A binder to this DUF2147 domain-containing protein faces a mixed surface of strands and loops, where aliphatic and aromatic side chains lie beside charged and polar groups. Covering the nonpolar parts is generally favorable, but polar groups that lose their water need new hydrogen-bonding partners.

Target sequence: MKKSILLAIALLLGGNLMAQNADGILGVWWNEEKDGKVEVYKVGNEYRGRVVYVKNNTNPDGTSPKKDNENPDAKLRSRVIQGTTILNGLKYDAEDKEWAGGTIYDTKSGNTYDCYAYLQKDGTLYFKGYLLGMRFIGRSTTWTRAN

Starting binder, a helical miniprotein of 77 residues: MDELLRKYDLIIEHIEKYPESVVLVEDSYKQMDEHSLEVFSEKYSGEELENLLKQAREKIKRIREIYDEYLARKAQQ

The predicted pose of the binder on its target:
């Protein structure tokens, strides 16, 4: 009879641990170059990231705010980089302990890449952008928690 | 055409169209060679395996050439 209470507590703690693991990517992160910050947030079971700070927030002609000048779609080039969602479609994979299946938009090149990420033991976030479904062909960076 | 060889062709097409993306192949060439051997040796052997590996190495060489051309152009800027 009283064993049921211990089982219910264990199930609640187990469920909370899974939510904490999946939510470990949430928050504000410095990119590796420390020239921008990205806020990771959740929509349903999907994780997205928007630019919340741009250190050098000026266009090449000296005007502000910095716009998405390198975007391949001319209609999007006038949008302000700060506030733009650059991470889309990440979903947590509990078996591999990673956020995967998403894309990252690189405002400096105008390219979009597949990406995955995982938390490292030191609390930093490993991100890798890769090509055409081949994770071993790509570039990795490390993001550090800003807040 | 084998699926892996087709993927290497798609990479070539992509980096020709989007030159900046070629930076993603930096330091991946050994892994591409190892991946080609792993994938092909599961399905093929003998002369057929060697022929597929030769084709893969030719495509990887082309990817490397595009990367070297990109670096040369950036060095001139």

All structures and changes in binding described here are predictions, not measurements. Each round makes replacements in the parent, the best binder so far, and is judged against it.

## Round 1: The loop and helix 2

Y18A+V23E+S28N+M32Q is predicted to weaken binding. The loop between the binder's first two helices loses an aromatic ring and gains a charge, while helix 2 gains two amides. Neither design can be placed reliably on the target, so no contact explains the loss.

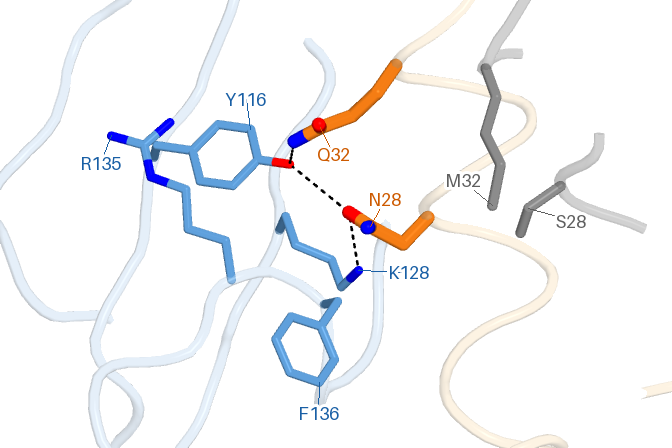
S28N+M32Q near target K128, R135 and F136, with the parent laid onto the new pose, old side chains gray, new ones orange and target residues blue. Throughout, dashed lines are the polar contacts of just the one model drawn; the text goes by what most predictions agree on, which may be fewer bonds.

## Round 2: Positions 8, 10, 18 and 32

Y8F+L10K+Y18H+M32L is predicted to be tolerated, but brings no gain and is not kept. Binder position 8 in helix 1 stays aromatic and position 32 stays nonpolar, which may limit the disturbance, although the pose remains uncertain.

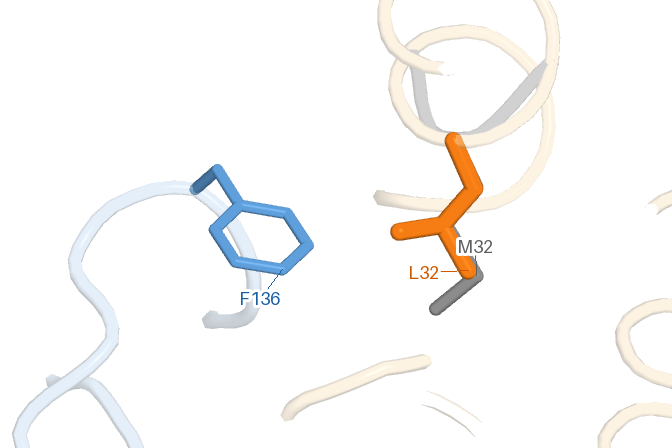
M32L beside target F136, with the parent laid onto the new pose.

## Round 3: Position 21

Weaker binding is predicted for S21T. Threonine keeps the hydroxyl of this binder loop residue but adds a methyl group close to the backbone. The position may be sensitive to shape, though there is no dependable pose to confirm it.

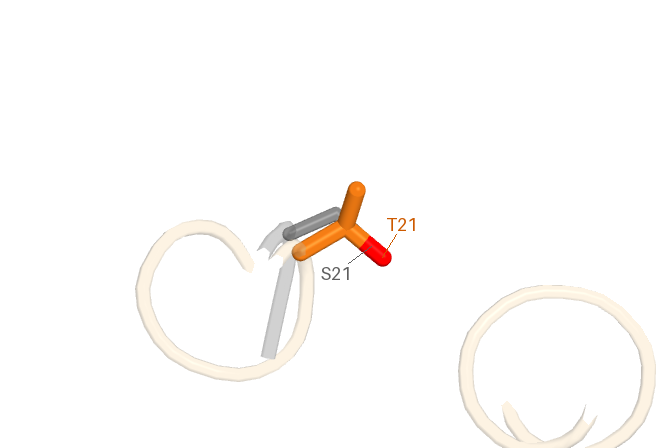
S21T, with the parent overlaid on the new pose and no target residue close enough to draw.

## Round 4: Positions 7, 8, 21 and 32

K7Q+Y8H+S21F+M32Q is predicted to be damaging. Helix 1 loses a charge and a phenol, the loop gains a bulky ring, and helix 2 becomes more polar. These effects cannot be separated, and the contacts are unknown.

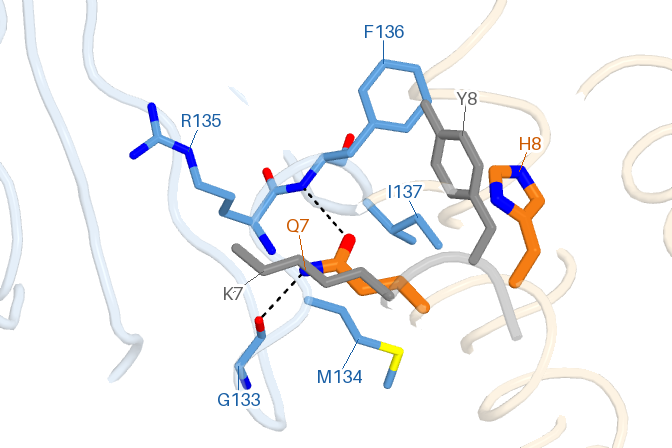
K7Q+Y8H near target M134, F136 and I137, with the parent overlaid on the new pose.

## Round 5: Position 32

On its own, M32A is predicted to weaken binding. Alanine cuts a long, flexible side chain down to a methyl group. Since alanine suits helices well, lost nonpolar surface is a likelier cause than disruption of helix 2.

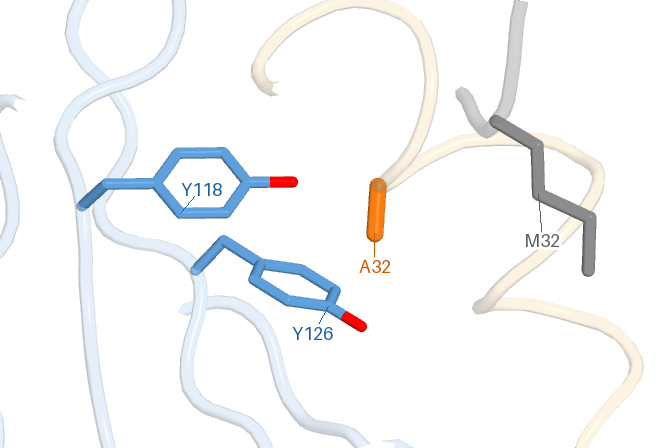
M32A near target Y118 and Y126, with the parent overlaid on the new pose.

## Round 6: Position 18

Y18H leaves predicted binding about the same and is not adopted. The binder's loop seems to accept a smaller, more polar ring, though its placement on the target is unresolved.

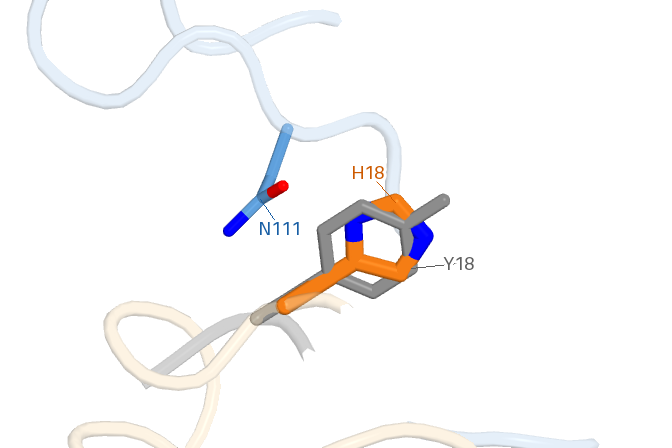
Y18H beside target N111.

## Round 7: Position 23

V23A is predicted to be neutral, so the parent stays. Trimming this loop side chain costs little, which suggests that valine's bulk contributes little in this binder.

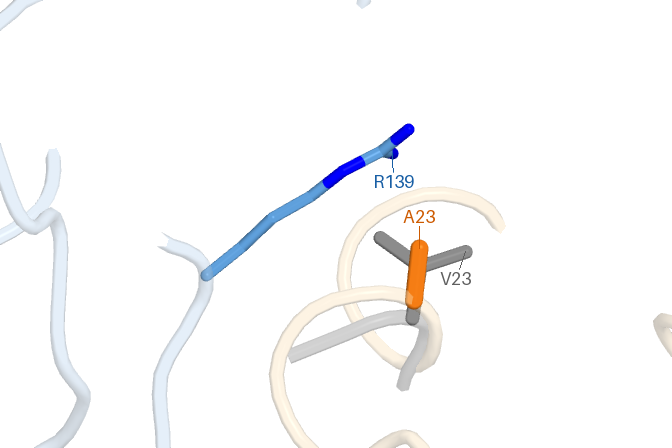
V23A beside target R139.

## Round 8: Position 24

Little change in binding is predicted for L24I, and it is set aside. Moving the branch of this binder loop residue preserves its size and nonpolar character, and the pose is still undetermined.

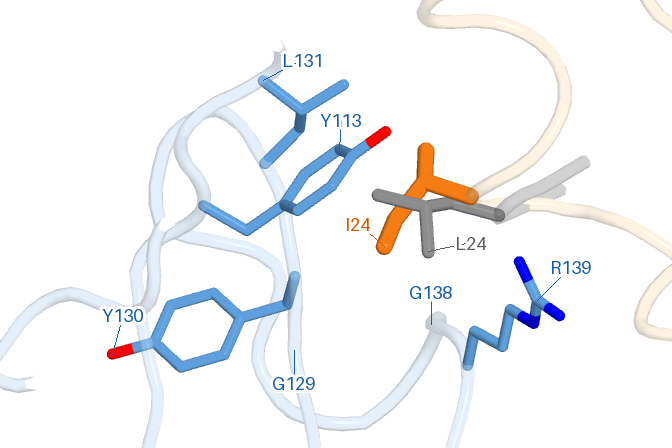
L24I near target Y113, L131, G138 and R139.

## Round 9: Positions 21, 31, 32 and 35

S21E+Q31I+M32Q+H35N is predicted to be damaging. It adds a charge to the loop and rearranges polar and nonpolar groups along helix 2. M32Q recurs from rounds 1 and 4, but is never tested alone, and no trustworthy contacts identify a cause.

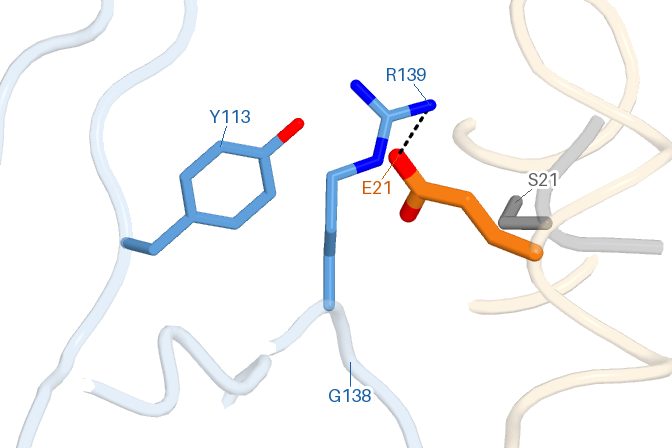
S21E near target Y113, G138 and R139, with the parent overlaid on the new pose.

## Round 10: Positions 7, 26, 28 and 32

The prediction for K7R+E26N+S28T+M32R is weaker binding. Helix 2 loses an acid and trades methionine for charged arginine. This fits a nonpolar preference at binder position 32, although the other replacements may contribute.

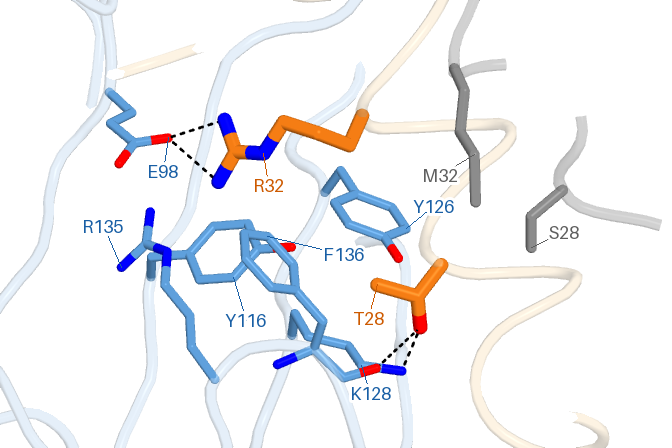
S28T+M32R near target E98, K128, R135 and F136, with the parent overlaid on the new pose.

## Round 11: Position 35

H35L is predicted to weaken binding, leaving the starting design as parent. Leucine favors helices and offers nonpolar surface, so the loss suggests that histidine's flat ring or polarity matters at this point in helix 2.

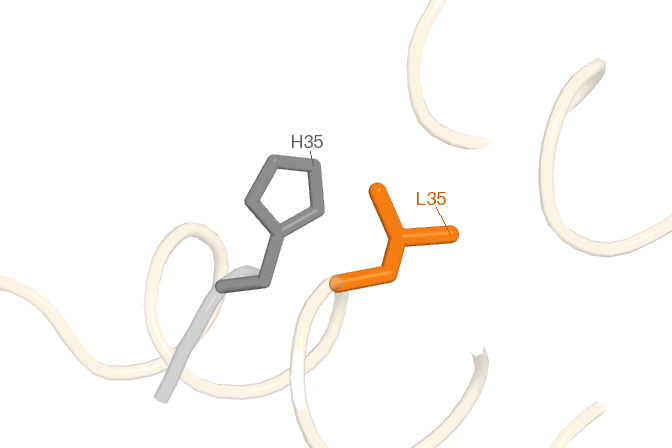
H35L, with the parent overlaid on the new pose and no target residue close enough to draw.

## Round 12: Helix 1 and the loop

L10I+I11A+Y18H+V23D is predicted to strengthen binding, and the variant becomes the parent. The binder now has a credible pose. In helix 1, its I10 grazes target L132, and A11 lightly meets target L131, M134 and I137. In the loop, D23 brushes target R139, while H18 has no consistent partner.

A smaller residue at 11 may let the helix settle against the nonpolar patch, and aspartate may complement the arginine's charge. No single replacement can take the credit, and Y18H alone was neutral.

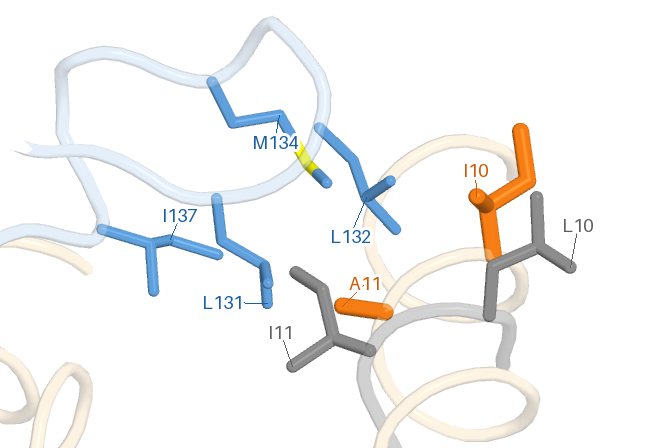
L10I+I11A near target L131, L132, M134 and I137.

## Round 13: Position 9

D9N is predicted to be tolerated, without displacing the parent. Neither the acid nor the amide at this helix 1 position keeps contact with the target, which probably explains why removing the charge matters little.

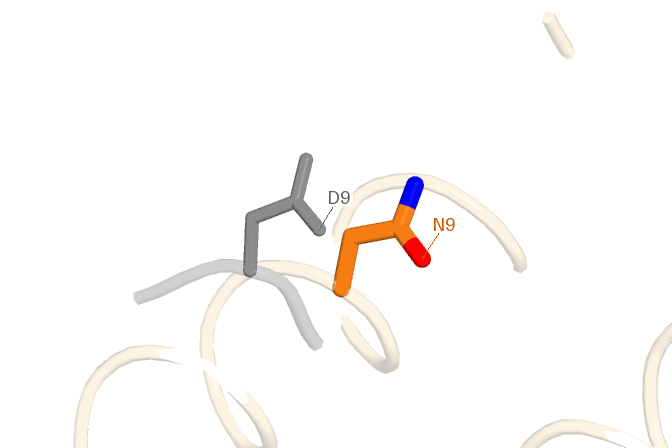
D9N, with no target residue close enough to draw.

## Round 14: Position 28

S28D is predicted to be strongly advantageous and is carried forward. In helix 2, serine rested against target I137 and hydrogen-bonded to the backbone of G138. Aspartate instead lies against target F136, and the binder shifts.

Binder K7 and I10 now pack against target L132, and binder Y8 moves from target F136 to M134. Binder L4 leaves target F136, and binder L24 leaves target Y113. A carboxylate is not an obvious partner for a phenyl ring, so the benefit probably comes from reseating the interface as a whole.

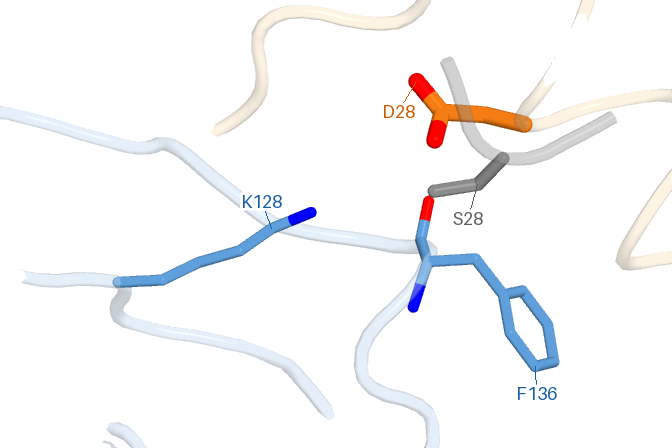
S28D near target K128 and F136, with the previous parent overlaid on the new pose.

## Round 15: Position 35

H35V is predicted to weaken binding greatly. The binder's histidine lies against both target M134 and F136, whereas valine reaches only F136. A new hydrogen bond from binder K7 to the backbone of target L132 does not compensate. Together with H35L, this suggests that aliphatic side chains substitute poorly for the ring.

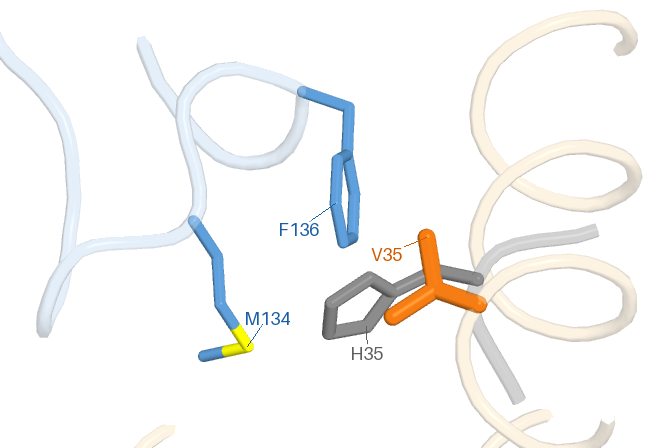
H35V beside target M134 and F136.

## Round 16: Position 8

Much weaker binding is predicted for Y8R. The parent's tyrosine in helix 1 covers target M134, but with arginine the binder has no reliable pose. An aromatic ring probably suits methionine's sulfur-containing, nonpolar side chain better than a flexible cation does.

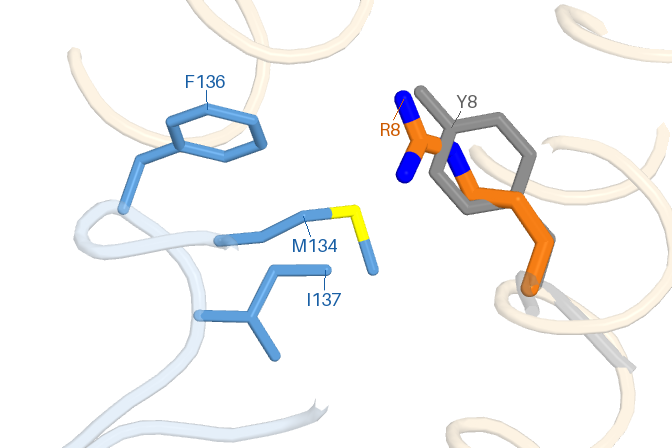
Y8R laid onto the parent's pose near target M134, F136 and I137.

## Round 17: Positions 15, 21, 41 and 76

I15L+S21A+S41K+Q76N is predicted to be severely damaging. In the parent, I15 skims target L131 and I137, and S21 sits against target Y113, while S41 and Q76, in helices 2 and 3, make no lasting contact. The variant cannot be placed with confidence. The replacements at the interface are the likelier causes, but neither is isolated.

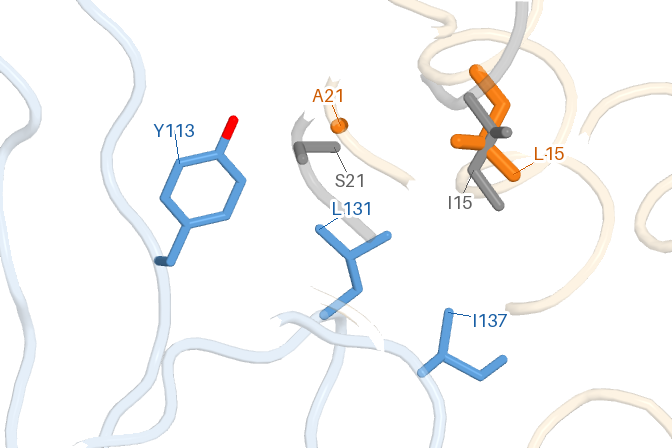
I15L+S21A laid onto the parent's pose near target Y113, L131 and I137.

## Round 18: Positions 7, 20, 21 and 28

K7E+E20F+S21T+D28M sharply weakens predicted binding, and the binder adopts a different pose. Its position 7, now reversed in charge, leaves target L132 and only grazes M134 and F136. Position 20 loses its backbone hydrogen bond to target R139. Position 21 trades packing against target Y113 for hydrogen bonds to the T112 backbone, and position 28 moves from target F136 to L131 and I137. The new contacts apparently do not repay the loss of the old arrangement.

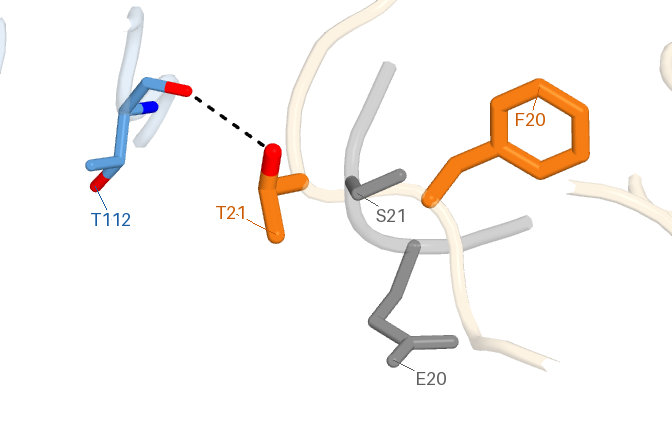
E20F+S21T near target T112, with the parent overlaid on the new pose.

## Round 19: Position 32

M32H is predicted to be highly damaging. The binder's methionine nestles against target F136 and I137, and with histidine the pose becomes uncertain. A rigid, polar ring probably fits this greasy surface poorly, in keeping with the earlier replacements here.

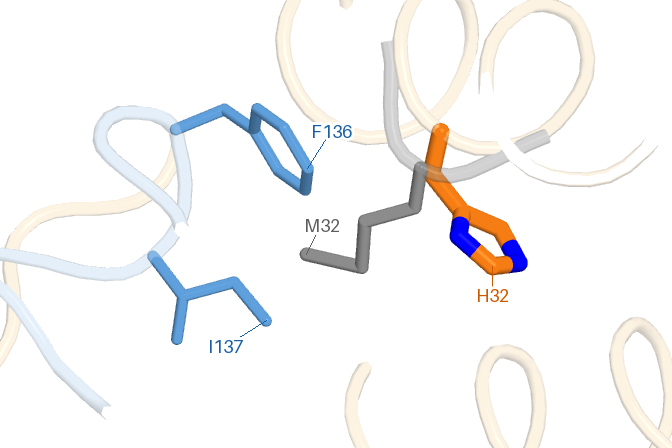
M32H laid onto the parent's pose beside target F136 and I137.

## What the target asks of a binder

The best design is the parent established in round 14, carrying L10I+I11A+Y18H+V23D+S28D. It has a confidently modelled interface and is predicted to bind far better than the start.

Final sequence: MDELLRKYDIAIEHIEKHPESVDLVEDDYKQMDEHSLEVFSEKYSGEELENLLKQAREKIKRIREIYDEYLARKAQQ

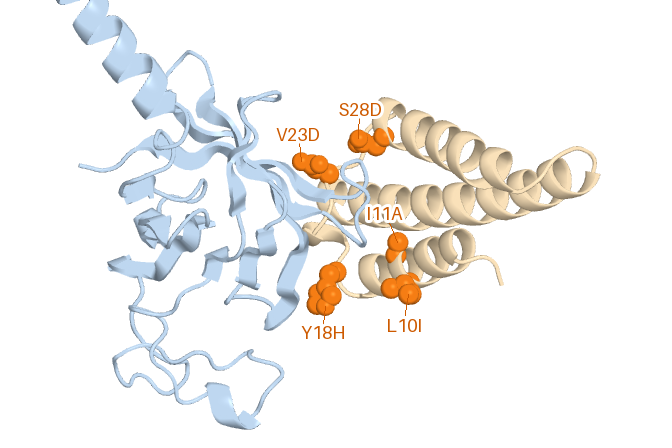
The final complex, with the target pale blue, the binder pale orange and side chains that differ from the start as orange spheres.

The predictions favor a binder whose first two helices cover the target's nonpolar loop residues. In helix 1, K7 and I10 meet target L132, Y8 meets target M134, and H14 lies against target L131 and Y113, hydrogen-bonding to the latter. In helix 2, D28, Q31, M32 and H35 gather around target F136, with M32 also reaching target I137 and H35 target M134.

The binder's loop adds both packing and hydrogen bonds. S21 rests on target Y113, and V22 on target I137 and G138. H18 bonds to target N111, and the E20 backbone to target R139. D23 lies against R139, bonds to target S140 and pairs its backbone with that of G138.

The best-supported preferences are aspartate at binder position 28, a sizeable nonpolar side chain at 32, histidine at 35 and a large aromatic ring at 8. Serine is favored at 21, while I10, A11, H18 and D23 are supported only as a set. The predictions argue against arginine at 8, threonine at 21, small or polar residues at 32, and leucine or valine at 35.